An asparagine on a loop just past the end of a helix marked this site on a bacterial XRE family transcriptional regulator. Its amide can both donate and accept hydrogen bonds, and nearby lay a histidine, an arginine and an acidic stretch of helix. The binder was a nanobody of 116 residues.

Target sequence: MSRELQNSPDILARAFGDVLRSVRKERGLSQEELGDESGYHRTYVSLLERGLKSPSLQTIFQLAHALNTPPSKLLADVEGVMREMTP

Starting nanobody: QVQLVESGGGLVQPRGSLRLSCAASGFTFRNYGISWYRQAPGKEREMVSTIFSKSGKTNYSDSVKGRFTISRDNAKNTVYLHMNSLKPEDTAVYYCNAAIYGEDPWGQGTQVTVSS

Predicted complex (target, then binder):
């Protein structure tokens, strides 16, 4: 994979991270509790929320399931944040 | 077929109590978190409470915290919302929901009316 995608500001990874953090906090979960609910380690949850990792499709679905929100709703929110980030 | 059926609503006096039930079928209940929502006339549906599947952790909106209690019985595929110290502002149709892939399982809900 080209380092260009990993070295540029990854608007998608940042937008996903922002949405993930927002929904997690709305649900009253710590990063560790979301990790427990989703089957991911809290460090990975932290990396995702900070925009330092891009989630796979499977990761998106597992996190949405753990948060009791449709994956489609989660992704719609991501699109909304991306619009605000891009002029 | 996925179903979530709400019951237990009714008319109550202020500071009264009600217990709502959410009966689930057509999916592996214990694998899903369940949320209660409510919708007052002319307002958007808002989340009231969630109980998570793996941890069993519960969460409440600020407007109901300390007054409402969510619980689940996996053997009966049922979630309950125990509502105490009811206020007129709690008047709404109450819905339960689980985010099941490819489904939009909203039922008709159950009406809760708190007299003023």

All structures and outcomes here were predicted by computer, and none was tested at the bench. Numbering runs sequentially along each chain, rather than by an antibody scheme, and every substitution was in the binder.

In the starting model, the asparagine, target N68, formed hydrogen bonds with binder G33 and S35 in CDR1 and A99 in CDR3. The binder's CDR2 lay against target R27, L29, E33 and E37, while binder N31 and Y32 met target H65.

## Variant 1: F52Y

Within the binder, the F52Y change decreased predicted affinity for the target. This CDR2 phenylalanine had rested against target R27, L29, E37 and L67, whereas the tyrosine variant could not be placed with confidence. The added hydroxyl may have lacked room or a polar partner near the leucines.

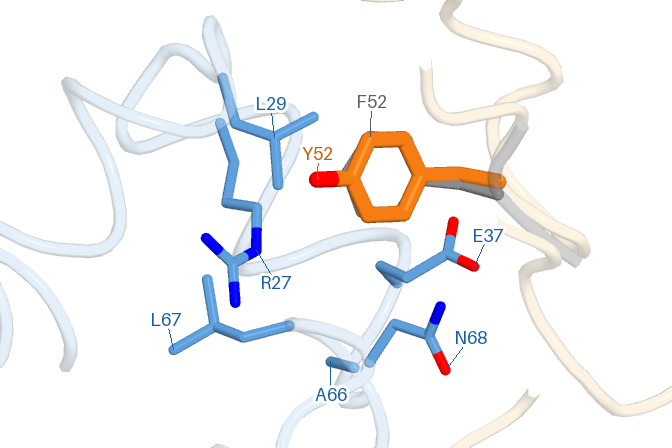
F52Y near target R27, L29, E37 and L67, with the old side chain gray, the new one orange and target residues blue. Each close-up shows one of several predicted models, with close polar atoms joined by dashes; the text goes by what most predictions agree on, which may be fewer bonds.

## Variant 2: A98N

Carrying A98N, the binder was predicted to bind far worse than the starting design. The CDR3 alanine had only grazed target N68, and asparagine gave no reliable complex. With so little contact to lose, the cost plausibly came from fitting a larger, polar group at the base of the loop.

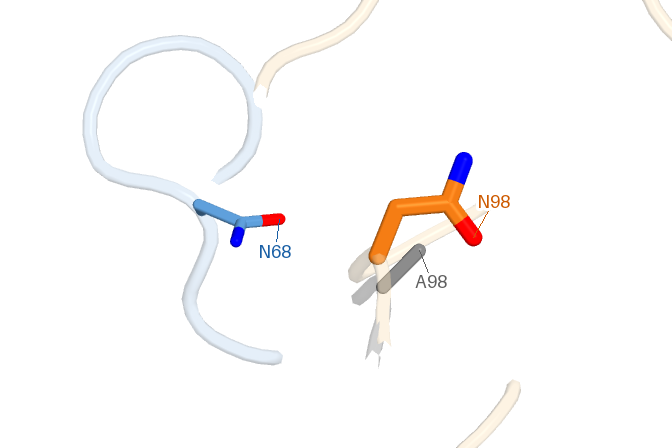
A98N beside target N68.

## Variant 3: G33R+F52Y+K54Y

G33R+F52Y+K54Y appeared to render the binder far less potent at binding in the model, and its position on the target became uncertain. Binder G33 had made a backbone hydrogen bond to target N68, and binder K54, in CDR2, had packed against target E37 and bonded to it through the backbone. F52Y was already unfavorable alone, but the other substitutions' shares could not be separated.

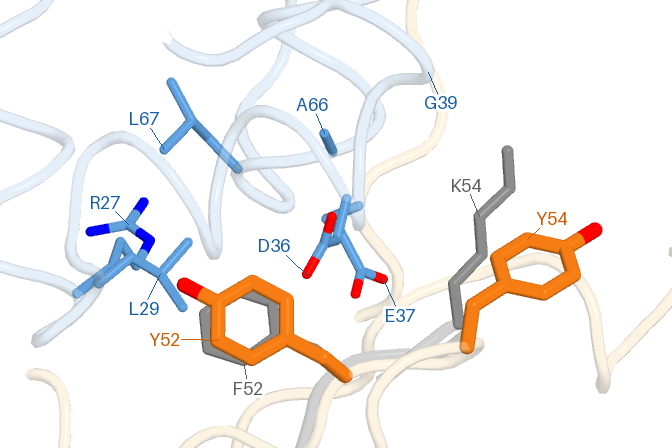
K54Y and F52Y overlaid on the earlier design's pose, near target R27, L29, D36 and E37.

## Variant 4: Y101F

When Y101F was put into the binder, predicted affinity fell sharply. This CDR3 tyrosine had lain against target F61 and P71 and hydrogen-bonded to the F61 backbone. Phenylalanine keeps the ring but lacks the hydroxyl, and it yielded no dependable pose, suggesting that the polar link mattered in the starting design.

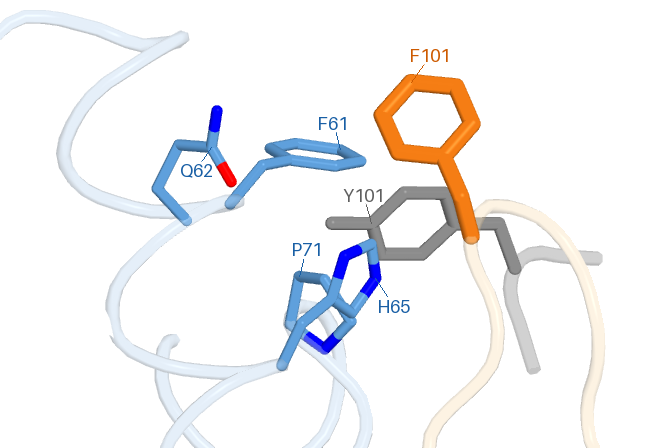
Y101F among target F61, Q62, H65 and P71.

## Variant 5: S55T

The S55T change increased the binder's predicted affinity. In CDR2, serine had hydrogen-bonded to target E37 through both backbone and side chain. Threonine kept those bonds and also packed against target D36 and E37, so its extra methyl group probably added contact without sacrificing the hydroxyl. This variant became the best design so far.

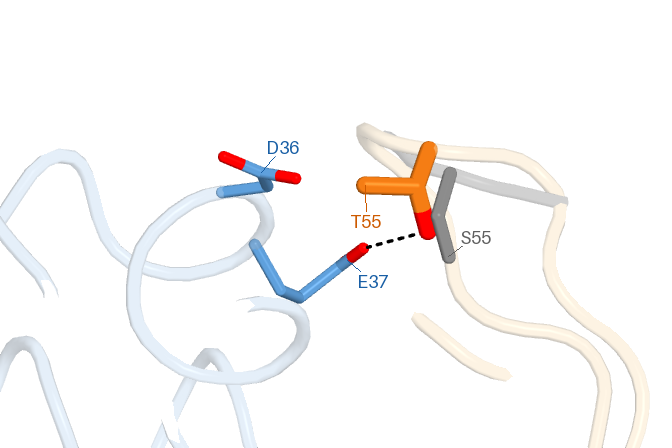
S55T beside target D36 and E37.

## Variant 6: A98L

With A98L, the binder was expected to bind worse than the best design so far. Leucine, like alanine, only brushed target N68, so the contacts did not explain the decline. Together with A98N, it hinted that extra size was unwelcome here, whether polar or hydrophobic.

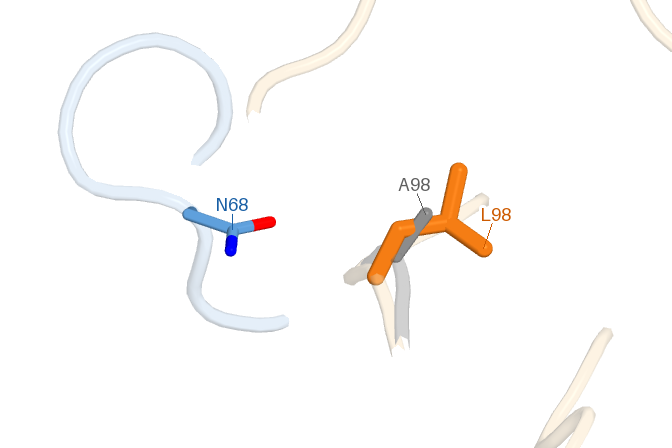
A98L beside target N68.

## Variant 7: A99V

A99V left the binder about equally potent in the prediction. Valine preserved alanine's backbone hydrogen bond to target N68 and its packing on target N68, T69 and P70. Elsewhere, binder K57 and N59 gained hydrogen bonds to the backbone of target G28 and E26, respectively, and binder Y101 reached target H65, but binder T55 left target D36. These shifts brought no clear benefit, and alanine stayed.

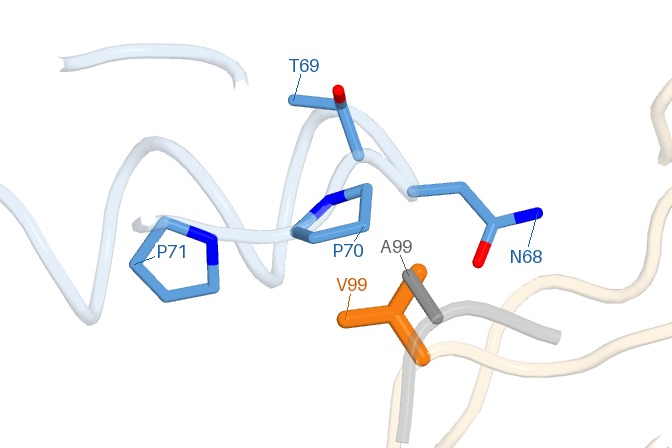
A99V against target N68, T69, P70 and P71.

## Variant 8: Y32D+K57N+A98H

When Y32D+K57N+A98H went in, computed affinity dropped steeply and no trustworthy pose remained. The substitutions removed the CDR1 ring resting on target H65, took away the CDR2 lysine's salt bridge to target E33, and enlarged binder position 98. Any of these could have contributed.

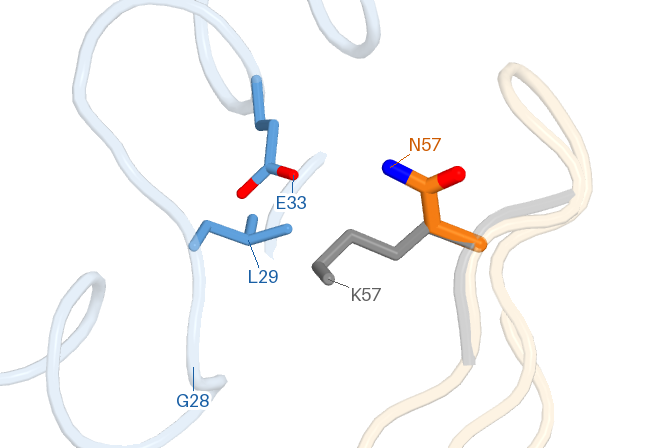
K57N overlaid on the earlier design's pose, near target G28, L29 and E33.

## Variant 9: F52S

The F52S change greatly decreased predicted affinity, leaving the binding arrangement unresolved. Serine is too small to cover the surface that phenylalanine had covered across target R27, L29, E37 and L67. Since tyrosine had also fared poorly, the position seemed to need a large side chain with a nonpolar tip.

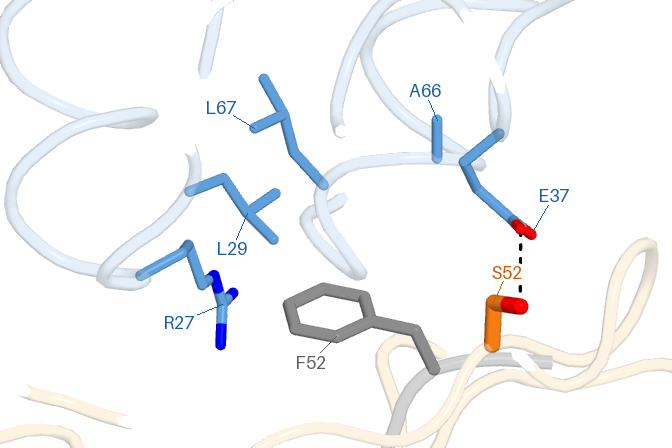
F52S near target R27, L29, E37, A66 and L67.

## Variant 10: G33S+I34V+S53A

Carrying G33S+I34V+S53A, the binder was predicted to bind better than the best design so far. Binder S33 packed on target N68, which glycine had scarcely reached in the S55T design, while V34 remained as marginal a contact as isoleucine. In CDR2, A53 gave up serine's side-chain hydrogen bond to target E37 but kept the backbone one.

Binder N97 also gained a backbone hydrogen bond to target N68, and binder F52 lost contact with target L67. A closer fit around the asparagine may explain the gain, though no substitution was tested alone. All three were carried forward with S55T.

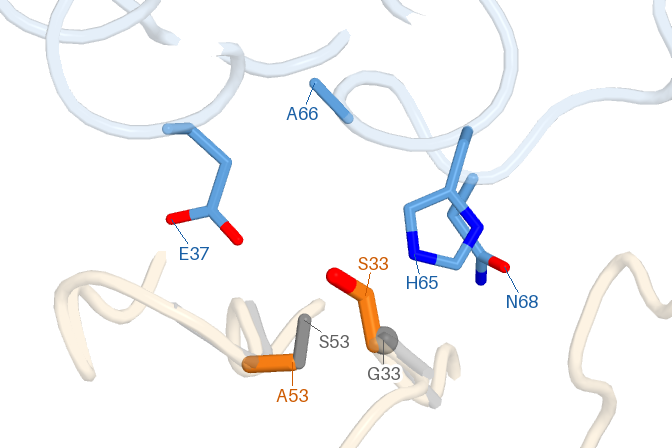
G33S and S53A with target E37, H65, A66 and N68.

## Variant 11: K57W

K57W rendered the binder less potent in the model. Lysine had packed along target L29 and E33 and formed a salt bridge with E33, whereas tryptophan kept only the E33 packing. Binder N59 gained contact with target G28, and binder F52 lost target R27. A neutral ring was probably a poor exchange for a positive charge beside this glutamate.

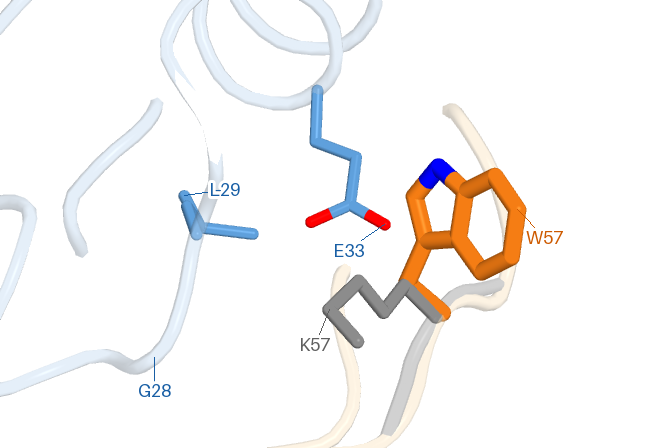
K57W near target G28, L29 and E33.

## Variant 12: S33R

With S33R in the binder, predicted affinity fell a long way. Serine had sat directly against target N68, and the arginine variant found no convincing placement. A long, charged side chain probably could not fit where glycine and serine had.

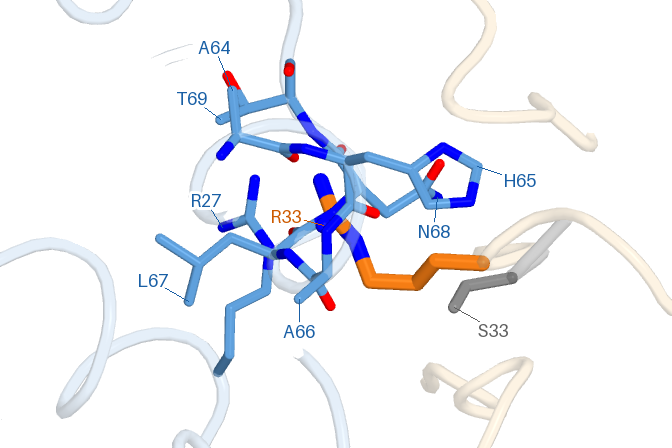
S33R overlaid on the earlier design's pose, near target R27, H65, A66, L67 and N68.

## Variant 13: S33F+F52R+A98I

Within the binder, S33F+F52R+A98I strongly decreased expected affinity, and the modelled complex was unreliable. The substitutions put bulk at two small positions near target N68 and replaced the ring lying on target R27, L29 and E37 with a charged chain. The result agreed with earlier variants at these positions without isolating a cause.

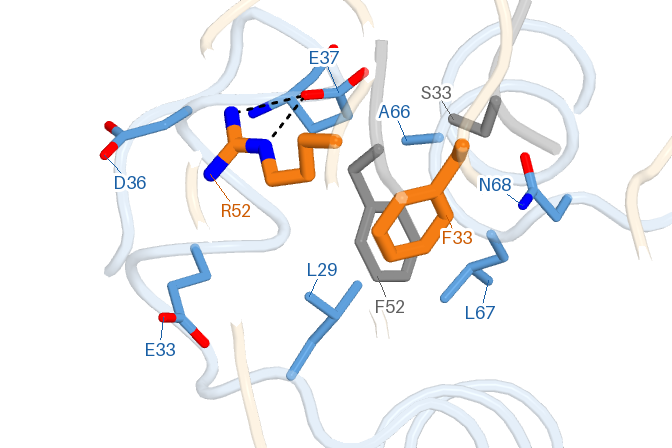
S33F and F52R near target L29, E33, E37, L67 and N68.

## Variant 14: N97D

Carrying N97D, the binder was computed to bind worse than the best design so far. This CDR3 residue lost its backbone hydrogen bond to target N68 and hardly touched it afterward, and binder A99 lost its backbone bond to N68 too. Because aspartate has the same backbone, the effect was presumably indirect, perhaps a shift of the loop caused by the new charge.

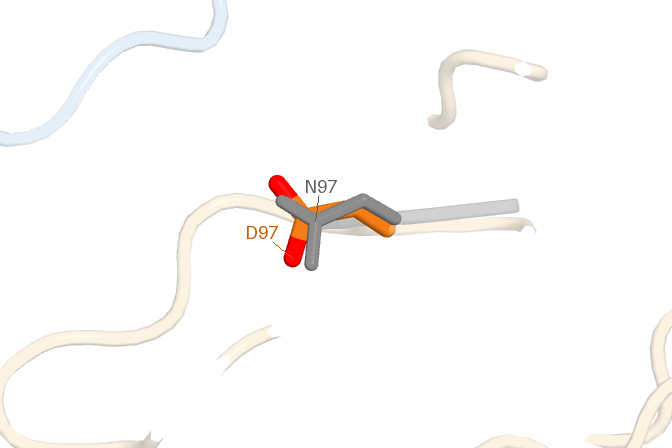
N97D, with no target residue close enough to be drawn.

## Variant 15: S35I

S35I made the binder less potent, according to the prediction. Isoleucine packed against target R27 and N68 but could not replace serine's hydrogen bond to N68, and binder N97 lost its backbone bond to that residue as well. Binder N59 traded packing on target R27 for a hydrogen bond to the target G28 backbone. The added nonpolar contact apparently did not repay the lost bonds to the asparagine.

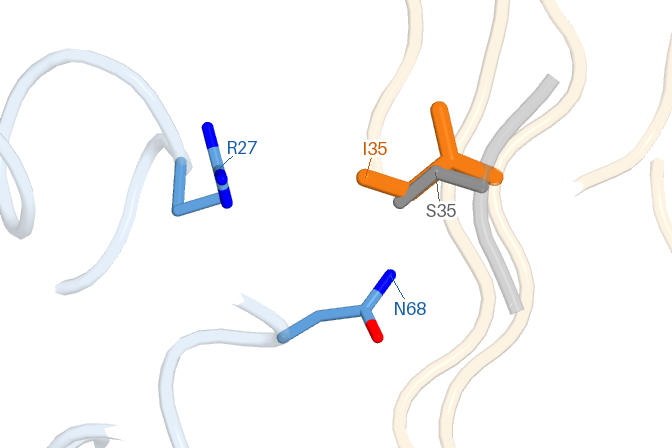
S35I beside target R27 and N68.

## Variant 16: Y32R+K54L+Y101W

When Y32R+K54L+Y101W was introduced, modelled affinity fell heavily, with no credible pose to inspect. The original residues had contacted target H65, E37, and F61 and P71, respectively. Losing the hydroxyl at binder position 101 echoed Y101F, but the damage could not be assigned to one substitution.

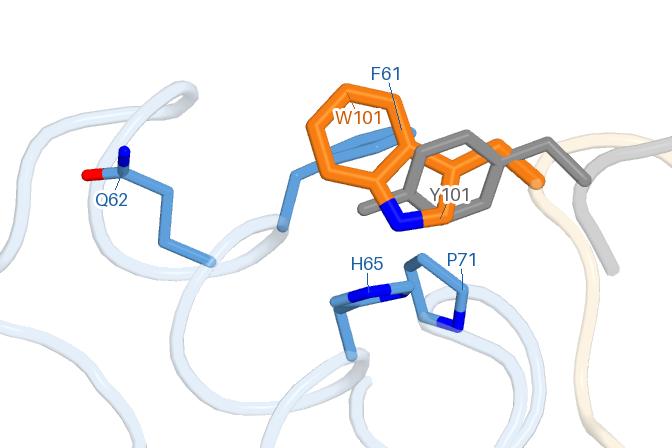
Y101W among target F61, Q62, H65 and P71.

## Variant 17: S35R

The S35R change markedly decreased predicted affinity, and the binder's placement became doubtful. Arginine can donate hydrogen bonds, but it was probably too long to mimic serine's bond to target N68, and it would bring positive charge near target R27. Along with S35I, this pointed to a small polar residue here.

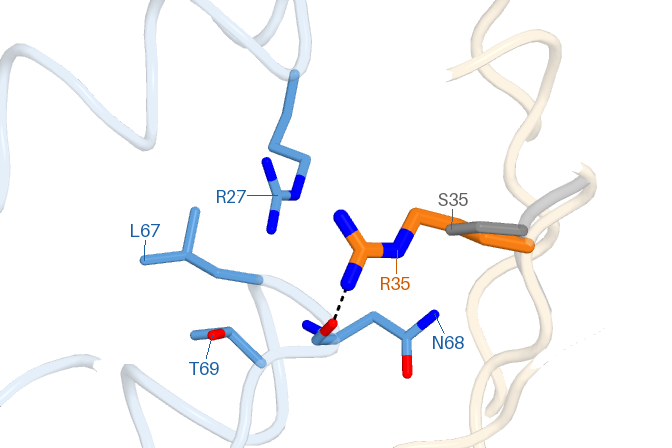
S35R near target R27, L67, N68 and T69.

## Variant 18: N59S

Carrying N59S, the binder was predicted to bind better than the best design so far. In CDR2, asparagine had packed on target R27 and hydrogen-bonded to its backbone. Serine kept the bond and packed on target G28 instead, while binder F52 lost contact with R27. The shorter side chain may have suited this turn in the target, though the contacts offered no clear explanation. The substitution was kept.

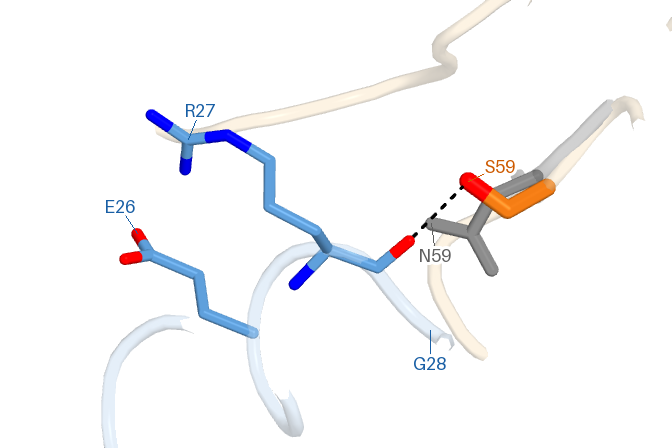
N59S beside target E26, R27 and G28.

## Variant 19: K57R

K57R left the binder about equally potent in the model. Arginine retained the salt bridge and packing with target E33 but no longer touched target L29. Set beside K57W, this suggested that the positive charge mattered more than the leucine contact. Lysine was retained.

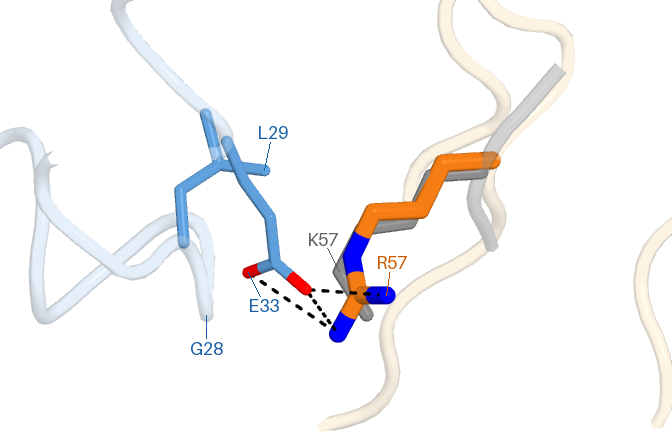
K57R near target G28, L29 and E33.

## What the predictions favor

The best design overall came from variant 18 and carried G33S+I34V+S53A+S55T+N59S. It was predicted to bind far better than the starting nanobody, with a confidently modelled interface.

Final nanobody: QVQLVESGGGLVQPRGSLRLSCAASGFTFRNYSVSWYRQAPGKEREMVSTIFAKTGKTSYSDSVKGRFTISRDNAKNTVYLHMNSLKPEDTAVYYCNAAIYGEDPWGQGTQVTVSS

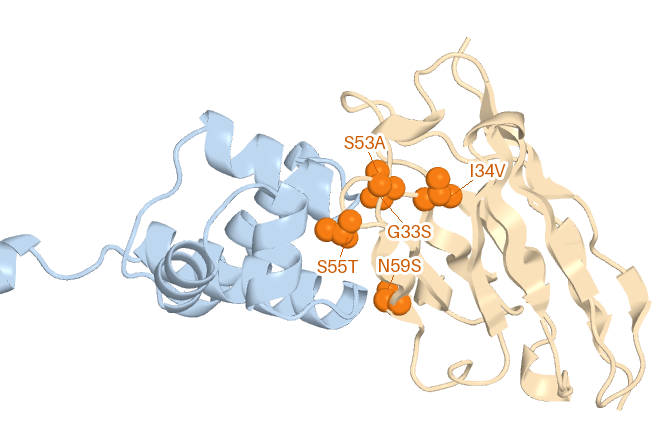
The whole final complex, with the target pale blue, the binder pale orange and side chains that differ from the start as orange spheres.

Around target N68, the predictions favored small side chains and intact hydrogen bonds: serine at binder positions 33 and 35, asparagine at 97 and alanine at 98. Binder position 99 accepted alanine or valine against target N68, T69 and P70.

Along the acidic helix, they favored backbone hydrogen bonds from binder residues 53 to 55 to target E37, threonine at 55, and lysine or arginine at 57 opposite target E33. Phenylalanine at binder position 52 covered target L29 and E37, and serine at 59 met the target R27 backbone.

Binder N31 and Y32 held target H65, and framework M47 rested on target R27, though none of these was varied alone. Tyrosine was also preferred at binder position 101, even though its early contacts were not evident in the final interface.

The changes to avoid, by these predictions, were bulk at binder positions 33, 35 and 98, a negative charge at 97, a polar replacement for F52, and loss of the positive charge at 57.